# Shaping a minibinder against a Roadblock/LAMTOR2 protein

Our target is a Roadblock/LAMTOR2 domain-containing protein from Methanosarcinales.

Target sequence: MTTMNALNQTLSDLHVRAAIEASAIVSRNGVLITANAPKDASLFAAMAATMLGAAEITAEGLHRKVPDRMIVESRYGRLIVTGAGRKMLLATLINPNTNLGMVLVEIEKTTENIVNIVERIRKLN

Starting binder: LRFDFRNVRIRLDYRDDPEPIDIYITLDRDDDGRRHAHAFMILTDSDGHRYHVSVNVIDDGDPDDPVALIARIMEKGLEEMRRELDQ

Co-folded model of the target and the binder:
Amino acid sequence: MTTMNALNQTLSDLHVRAAIEASAIVSRNGVLITANAPKDASLFAAMAATMLGAAEITAEGLHRKVPDRMIVESRYGRLIVTGAGRKMLLATLINPNTNLGMVLVEIEKTTENIVNIVERIRKLN
Amino acid sequence: LRFDFRNVRIRLDYRDDPEPIDIYITLDRDDDGRRHAHAFMILTDSDGHRYHVSVNVIDDGDPDDPVALIARIMEKGLEEMRRELDQ
Repeated sequence: MTTMNALNQTLSDLHVRAAIEASAIVSRNGVLITANAPKDASLFAAMAATMLGAAEITAEGLHRKVPDRMIVESRYGRLIVTGAGRKMLLATLINPNTNLGMVLVEIEKTTENIVNIVERIRKLN
Repeated sequence: LRFDFRNVRIRLDYRDDPEPIDIYITLDRDDDGRRHAHAFMILTDSDGHRYHVSVNVIDDGDPDDPVALIARIMEKGLEEMRRELDQ
């Protein structure tokens, strides 16, 4: 299985296990790697990276570590951005009615899978 | 995507630290159509000192980009916190 196919599959599995409207794997500088989204995946990716970048600057100004997770809540939905290793992000969009706790468990599993996929390729090469 | 930034809460979580950073943002427009962002921020530093900061940003910029405006108001909150530390 290619790296891209493995990453696509891990997003597909997340969508099967949780009520996810959209998800994306993004580099920390905002480059879209892959997405499972109805449209505007590149815009979704850029938005997630920009917001996390602002959050990291805020944390640095408070002399705190980079956040493990950013949750942006509005009346129409929730955006969850989680680090997947040092270079990747997992961005996830859910409806406001979706159980956040259950989604966070599945997100954690997905970020671990992303790290394993990326790190495995480095070892094979 | 159906994401509305008009009334937004941003929470930054830490796996090994129960003290999150909380930011509550309201976006309004004035009579001239300019976007106003009002933020109330609960900022906790590495020593556990907690700051309650209220800031305003007026969006007089070109793009209809609420994400950039949110980033700017978070920076303003840090600046206000630092100003309070000098007291």

Every structure and binding change we discuss is a computed prediction, with nothing measured at the bench.

## The loop after the first strand

Our first mutant makes two swaps in the binder, R9->H in its first strand and Y14->E in the following loop, and predicted affinity falls sharply. H9 keeps the backbone hydrogen bond to target E73. But where Y14 lies along target R64 through P67 and hydrogen-bonds to the K65 backbone, glutamate only rests against K65. The missing ring is the likelier culprit. The starting design remains the incumbent, the best so far, on which we build until something beats it.

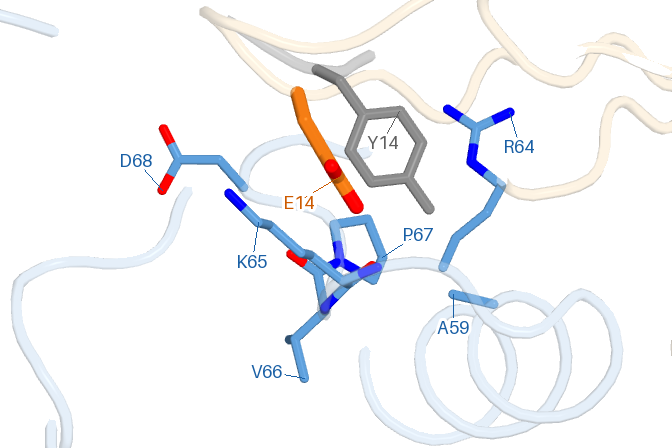
Y14->E beside target R64 through D68, with the old side chain gray, the new one orange and target residues blue. In every panel, a dashed line is a polar contact in that particular model; the discussion ignores those that don't recur across predictions.

Next, Y14->V with M74->F in the helix is predicted to destabilize the complex badly. F74 adds target T58 to its contacts, but valine loses target R64, V66 and the hydrogen bond. A small hydrophobe may be too short to cover this loop.

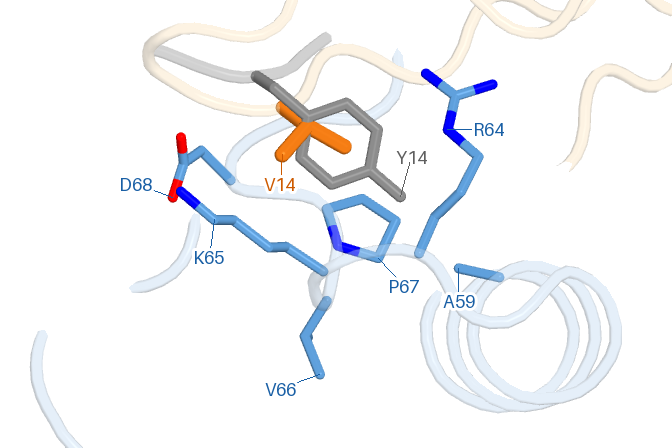
Y14->V beside target R64 through D68.

With L1->I at the N-terminus and Y14->H, the modelled interface deteriorates. I1 still meets target F44 and L93. Histidine touches target K65 and D68 but gives up tyrosine's other contacts, suggesting that not just any ring will do.

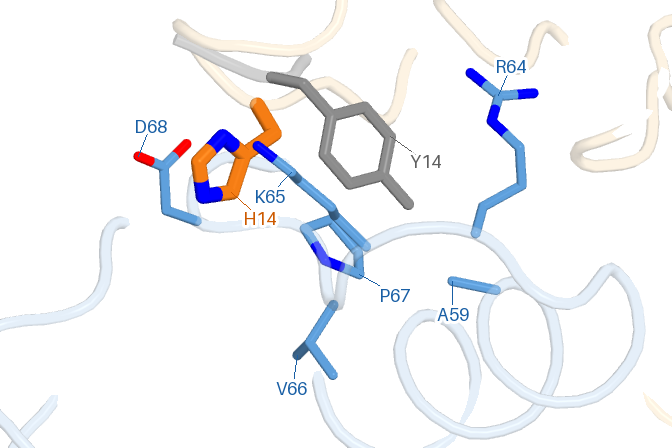
Y14->H beside target R64 through D68.

Now take R15->G in the same loop and M81->L in the helix: predicted affinity is about level. Glycine keeps a backbone hydrogen bond but loses the salt bridges to target D68 and E108, while L81 only grazes target L62. Apparently neither original side chain is essential, but a tie leaves the incumbent in place.

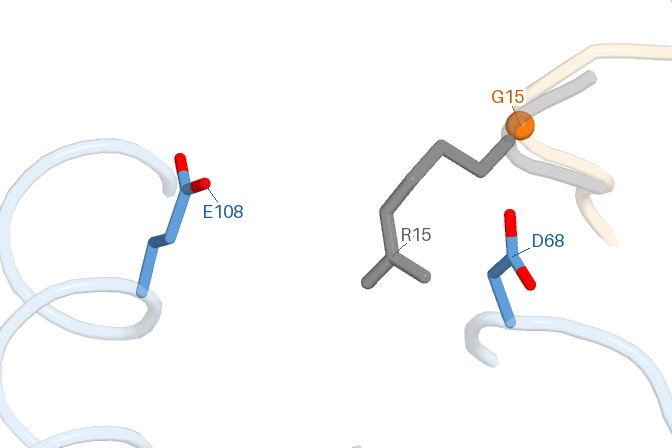
R15->G with target D68 and E108.

## The strands and their flanks

The loop swaps R6->S and S46->A are predicted to be harmless, with no real gain. Position 6 has no lasting partner before or after. A46 loses serine's hydrogen bond to the target H63 backbone, which therefore seems dispensable, and keeps its own backbone bond to target L62.

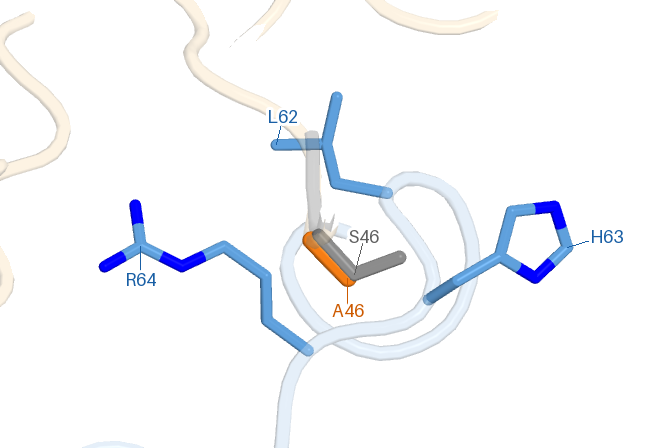
S46->A with target L62, H63 and R64.

Combine L12->Q in the first strand with L43->A in the third, and the mutant is far less likely to bind, by the model. In the incumbent, L12 nestles against target A55, P67 and M70, and L43 against target L62. The mutant cannot be placed reliably, so we can only infer that making one leucine polar and shortening the other undermines this hydrophobic packing.

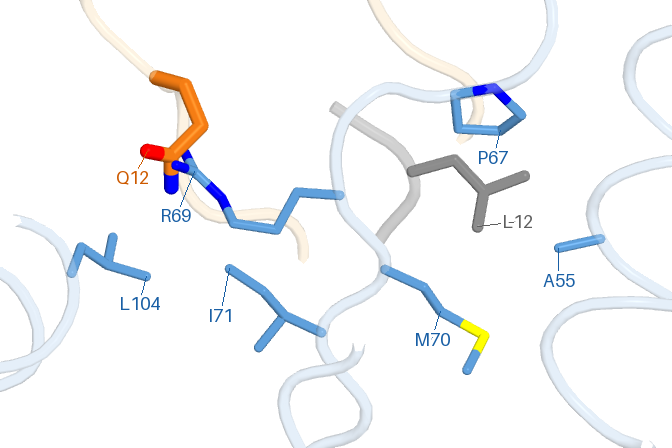
L12->Q, laid onto the incumbent's pose, near target A55, P67 and M70.

I10->M in the first strand and L78->F in the helix are predicted to be very harmful. M10 retains target M70 and V72, whereas F78 leaves target I57, G61 and L62, keeping T58 and adding A54. Perhaps the bulky ring seats the helix poorly, though methionine may share the blame.

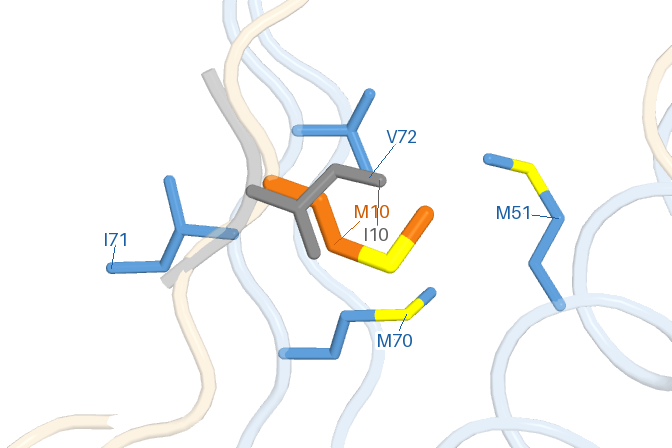
I10->M with target M51, M70, I71 and V72.

With L12->R and the second-strand swap I21->T, predicted affinity drops steeply. The binder docks differently: R12 has no stable partner, and position 21 leaves target L62 to pair with the backbone of target D68 and R69. Plausibly, the hydrophobic site that held L12 cannot accommodate a charge.

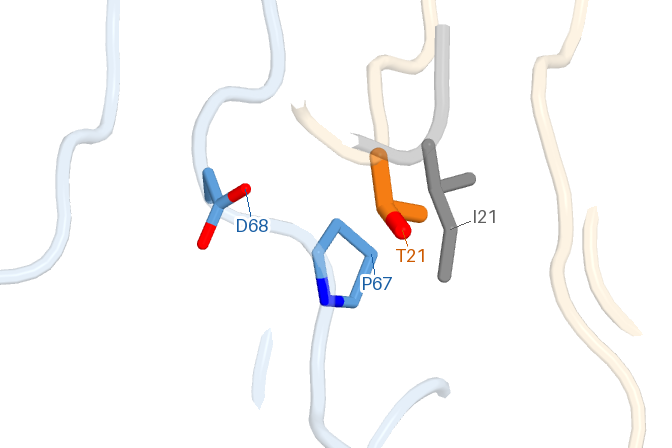
I21->T by target P67 and D68, with the old binder laid onto the new pose.

## The N-terminus and the start of the helix

Now F3->L near the N-terminus comes with V67->A in the helix, and the modelled interface improves. F3's packing around target V72, L79 and L93 goes, with no firm replacement from L3. A67 still meets target M47, T50 and M51, while binder P66 gains target M47 and binder L1 gains target L79. Smaller side chains may let their neighbours settle in, though we cannot separate the two effects. This mutant becomes the incumbent.

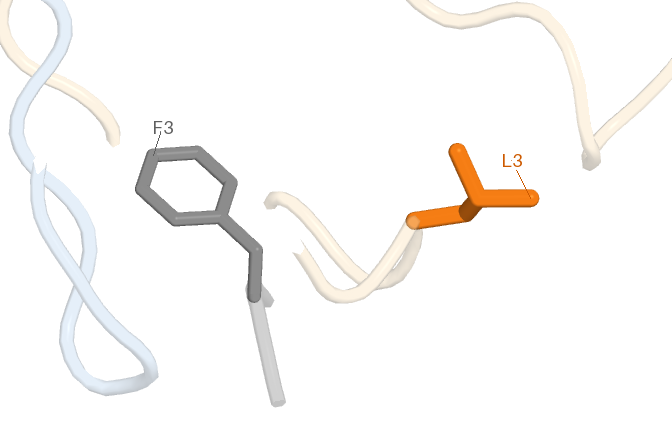
F3->L, with the old binder laid onto the new pose and no target residue near enough to draw.

## The paired strand and its adjoining loop

R11->I in the first strand, together with M81->L, is predicted to stabilize the complex. I11 preserves the backbone pairing with target I71, and L81 again just brushes target L62. In the starting design R11 sits near target R69, so isoleucine, which also suits strands, may relieve charge repulsion. Neither swap is tested alone, and both enter the incumbent.

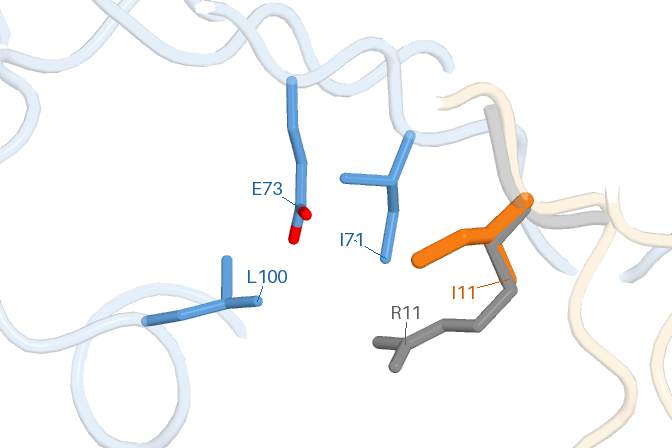
R11->I with target I71, E73 and L100.

Make the strand swaps D13->N and L43->V, and the modelled interface deteriorates severely. D13's salt bridge to target R69 becomes a hydrogen bond. V43 still touches target L62, but binder I21 and D45 lose hold of it. Either loss could matter.

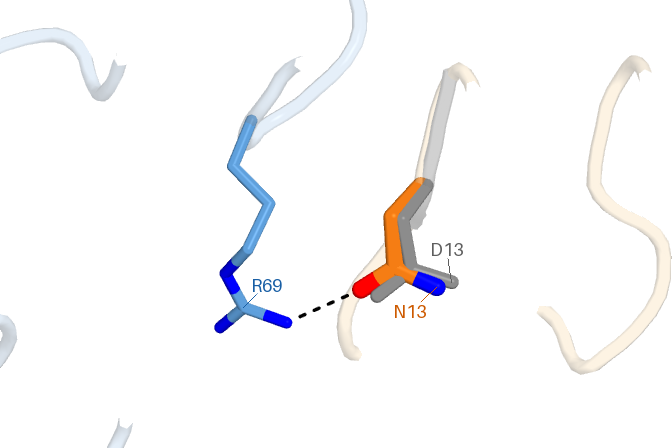
D13->N with target R69.

Y14->W with R15->L leaves predicted affinity essentially unchanged, so the incumbent stays. Tryptophan covers tyrosine's partners, adding target A59 and a hydrogen bond to the target V66 backbone. L15 gives up arginine's salt bridges. A large ring that can donate a hydrogen bond seems acceptable here.

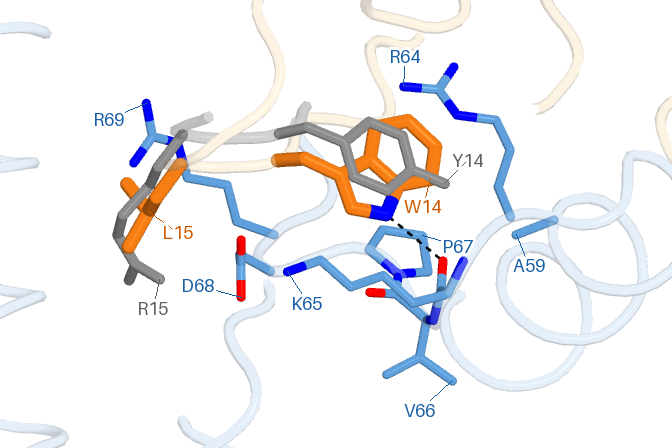
Y14->W and R15->L with target A59 and R64 through R69.

Pairing D13->Q with Y14->W is predicted to be neutral, and is not kept. W14 again spans the target loop, and Q13 hydrogen-bonds to target R69. So the salt bridge looks optional, at least alongside tryptophan, which casts some suspicion on the earlier L43->V.

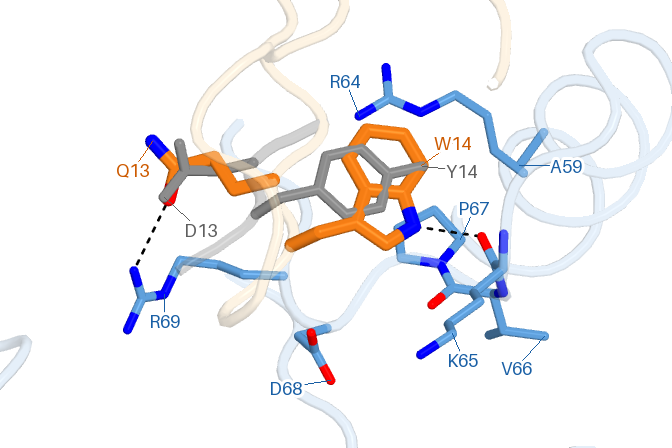
D13->Q and Y14->W with target A59 and R64 through R69.

D4->T in the N-terminal loop and L12->M make binding much less likely, by the model. T4 loses both the salt bridge to target R75 and the contact with target Y76. M12 trades target M70 for T58, so shape may matter at this position even among hydrophobes.

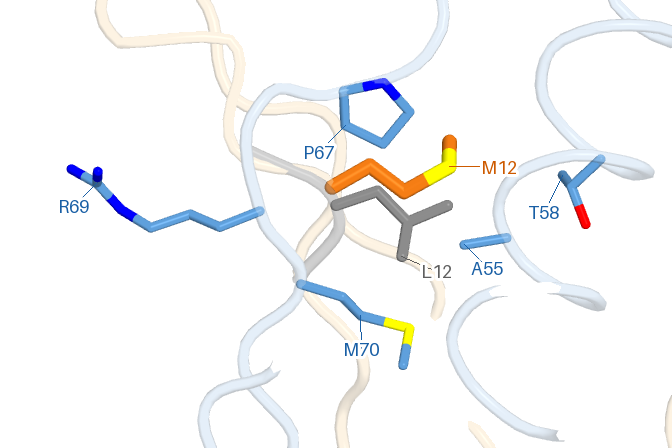
L12->M with target A55, T58, P67 and M70.

For Y14->F with D45->Y in the third strand, predicted affinity plunges. Phenylalanine keeps the ring contacts but lacks the hydroxyl that bonds to the target K65 backbone. Y45 merely skims target L62 and R64, where aspartate rested against L62. The lost hydrogen bond, the added bulk or both could be responsible.

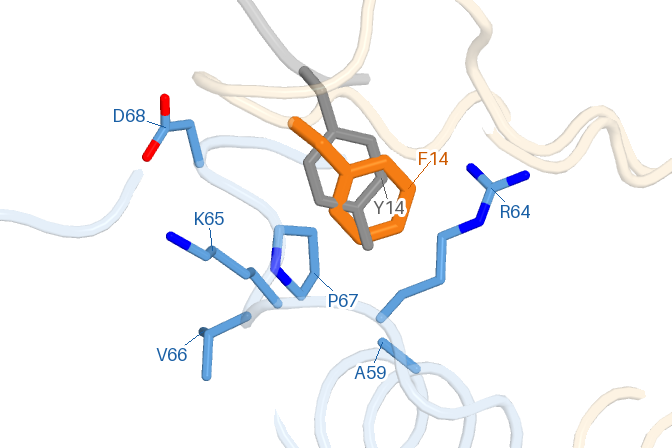
Y14->F with target A59 and R64 through D68.

L12->F and L78->V are predicted to destabilize the complex greatly. V78 keeps target G61 and adds T58. F12, like methionine, exchanges target M70 for T58, another hint that leucine fits this site particularly well.

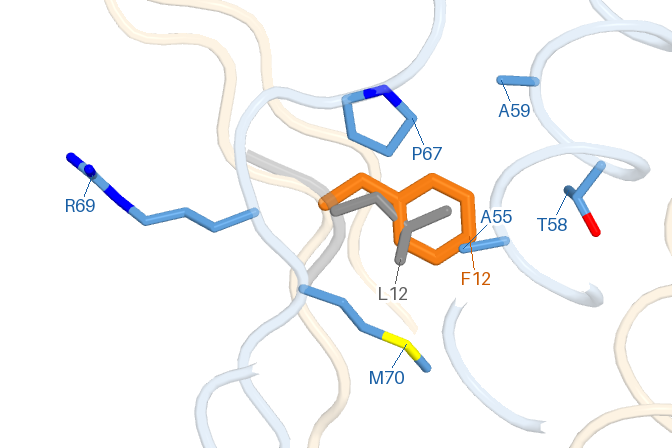
L12->F with target A55, T58, P67 and M70.

Next come R15->Q and, in the helix, R82->Q, which together are predicted to be harmful. Q15 replaces its salt bridges with a hydrogen bond to target E108, and Q82 loses a faint contact with target G61. Since other mutants shed those bridges without net cost, the contacts do not explain this result.

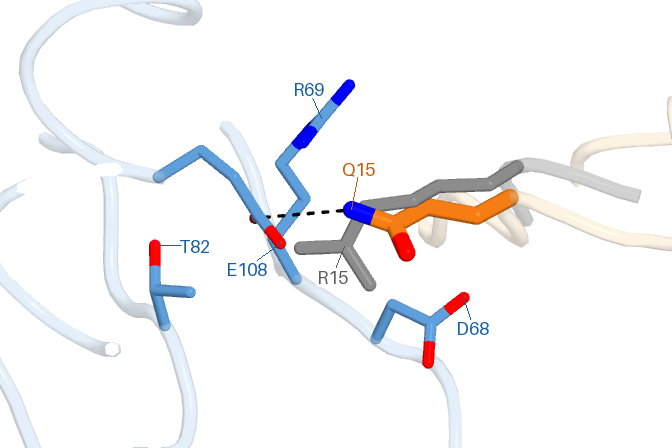
R15->Q with target D68, R69 and E108.

With the neighbouring swaps I11->L and L12->A, the modelled interface deteriorates sharply. L11 maintains the backbone pairing, but A12 reaches only target M70, losing A55 and P67. Alanine probably leaves the site underfilled.

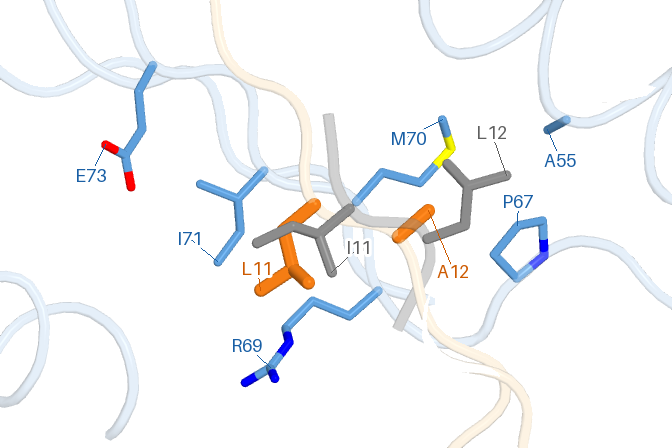
I11->L and L12->A with target A55, P67, M70 and I71.

Put D13->G together with A67->S, and predicted affinity falls. G13 keeps its backbone hydrogen bonds but loses the packing and salt bridge with target R69. S67 retains target M47, T50 and M51. Glycine may loosen the strand, or serine's hydroxyl may suit that largely nonpolar patch poorly.

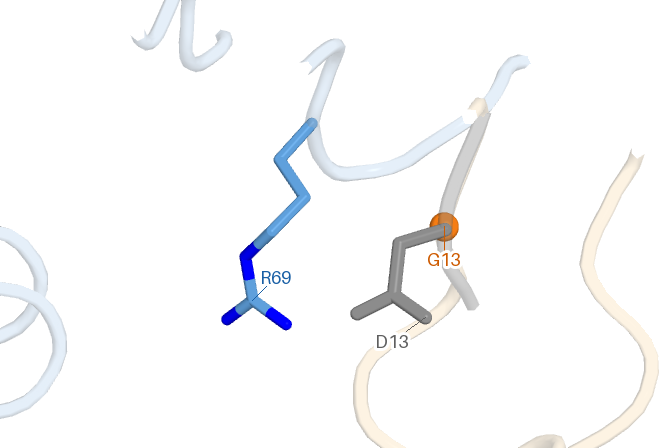
D13->G with target R69.

## The whole interface

Our best design carries F3->L, R11->I, V67->A and M81->L, and its modelled interface is far better than the starting one.

Final binder: LRLDFRNVRIILDYRDDPEPIDIYITLDRDDDGRRHAHAFMILTDSDGHRYHVSVNVIDDGDPDDPAALIARIMEKGLEELRRELDQ

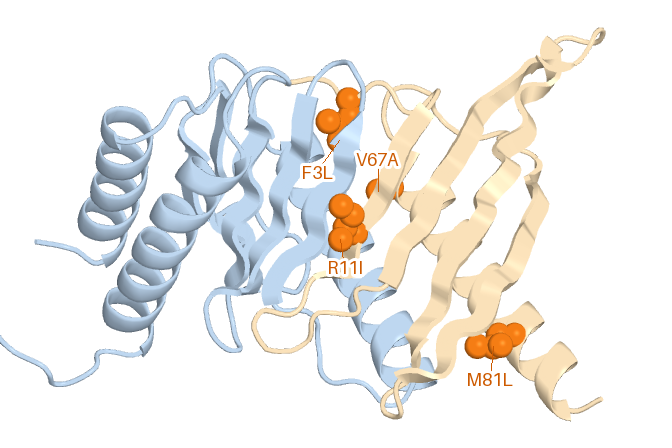
The final complex, with the target pale blue, the binder pale orange and side chains that differ from the start as orange spheres.

So what does this target want? Because the swaps come in pairs, single-position lessons are inferences. The predictions favor a binder strand, positions 9 to 13, paired with the backbone of target D68 to E73. They favor leucine at binder position 12, against target A55, P67 and M70, and a large hydrogen-bonding ring at position 14, tyrosine or tryptophan, along target R64 to P67.

Around that core, they favor uncharged isoleucine at binder position 11, leucine at 3 and a small alanine at 67. They also favor retaining binder I10 and L78, along with the cluster of I21, L43 and D45 around target L62. The salt bridges from binder positions 13 and 15 appear more negotiable.

By the model, the things to avoid in the binder are replacing L12, shrinking position 14 or removing its hydrogen-bond donor, and disturbing the cluster around target L62.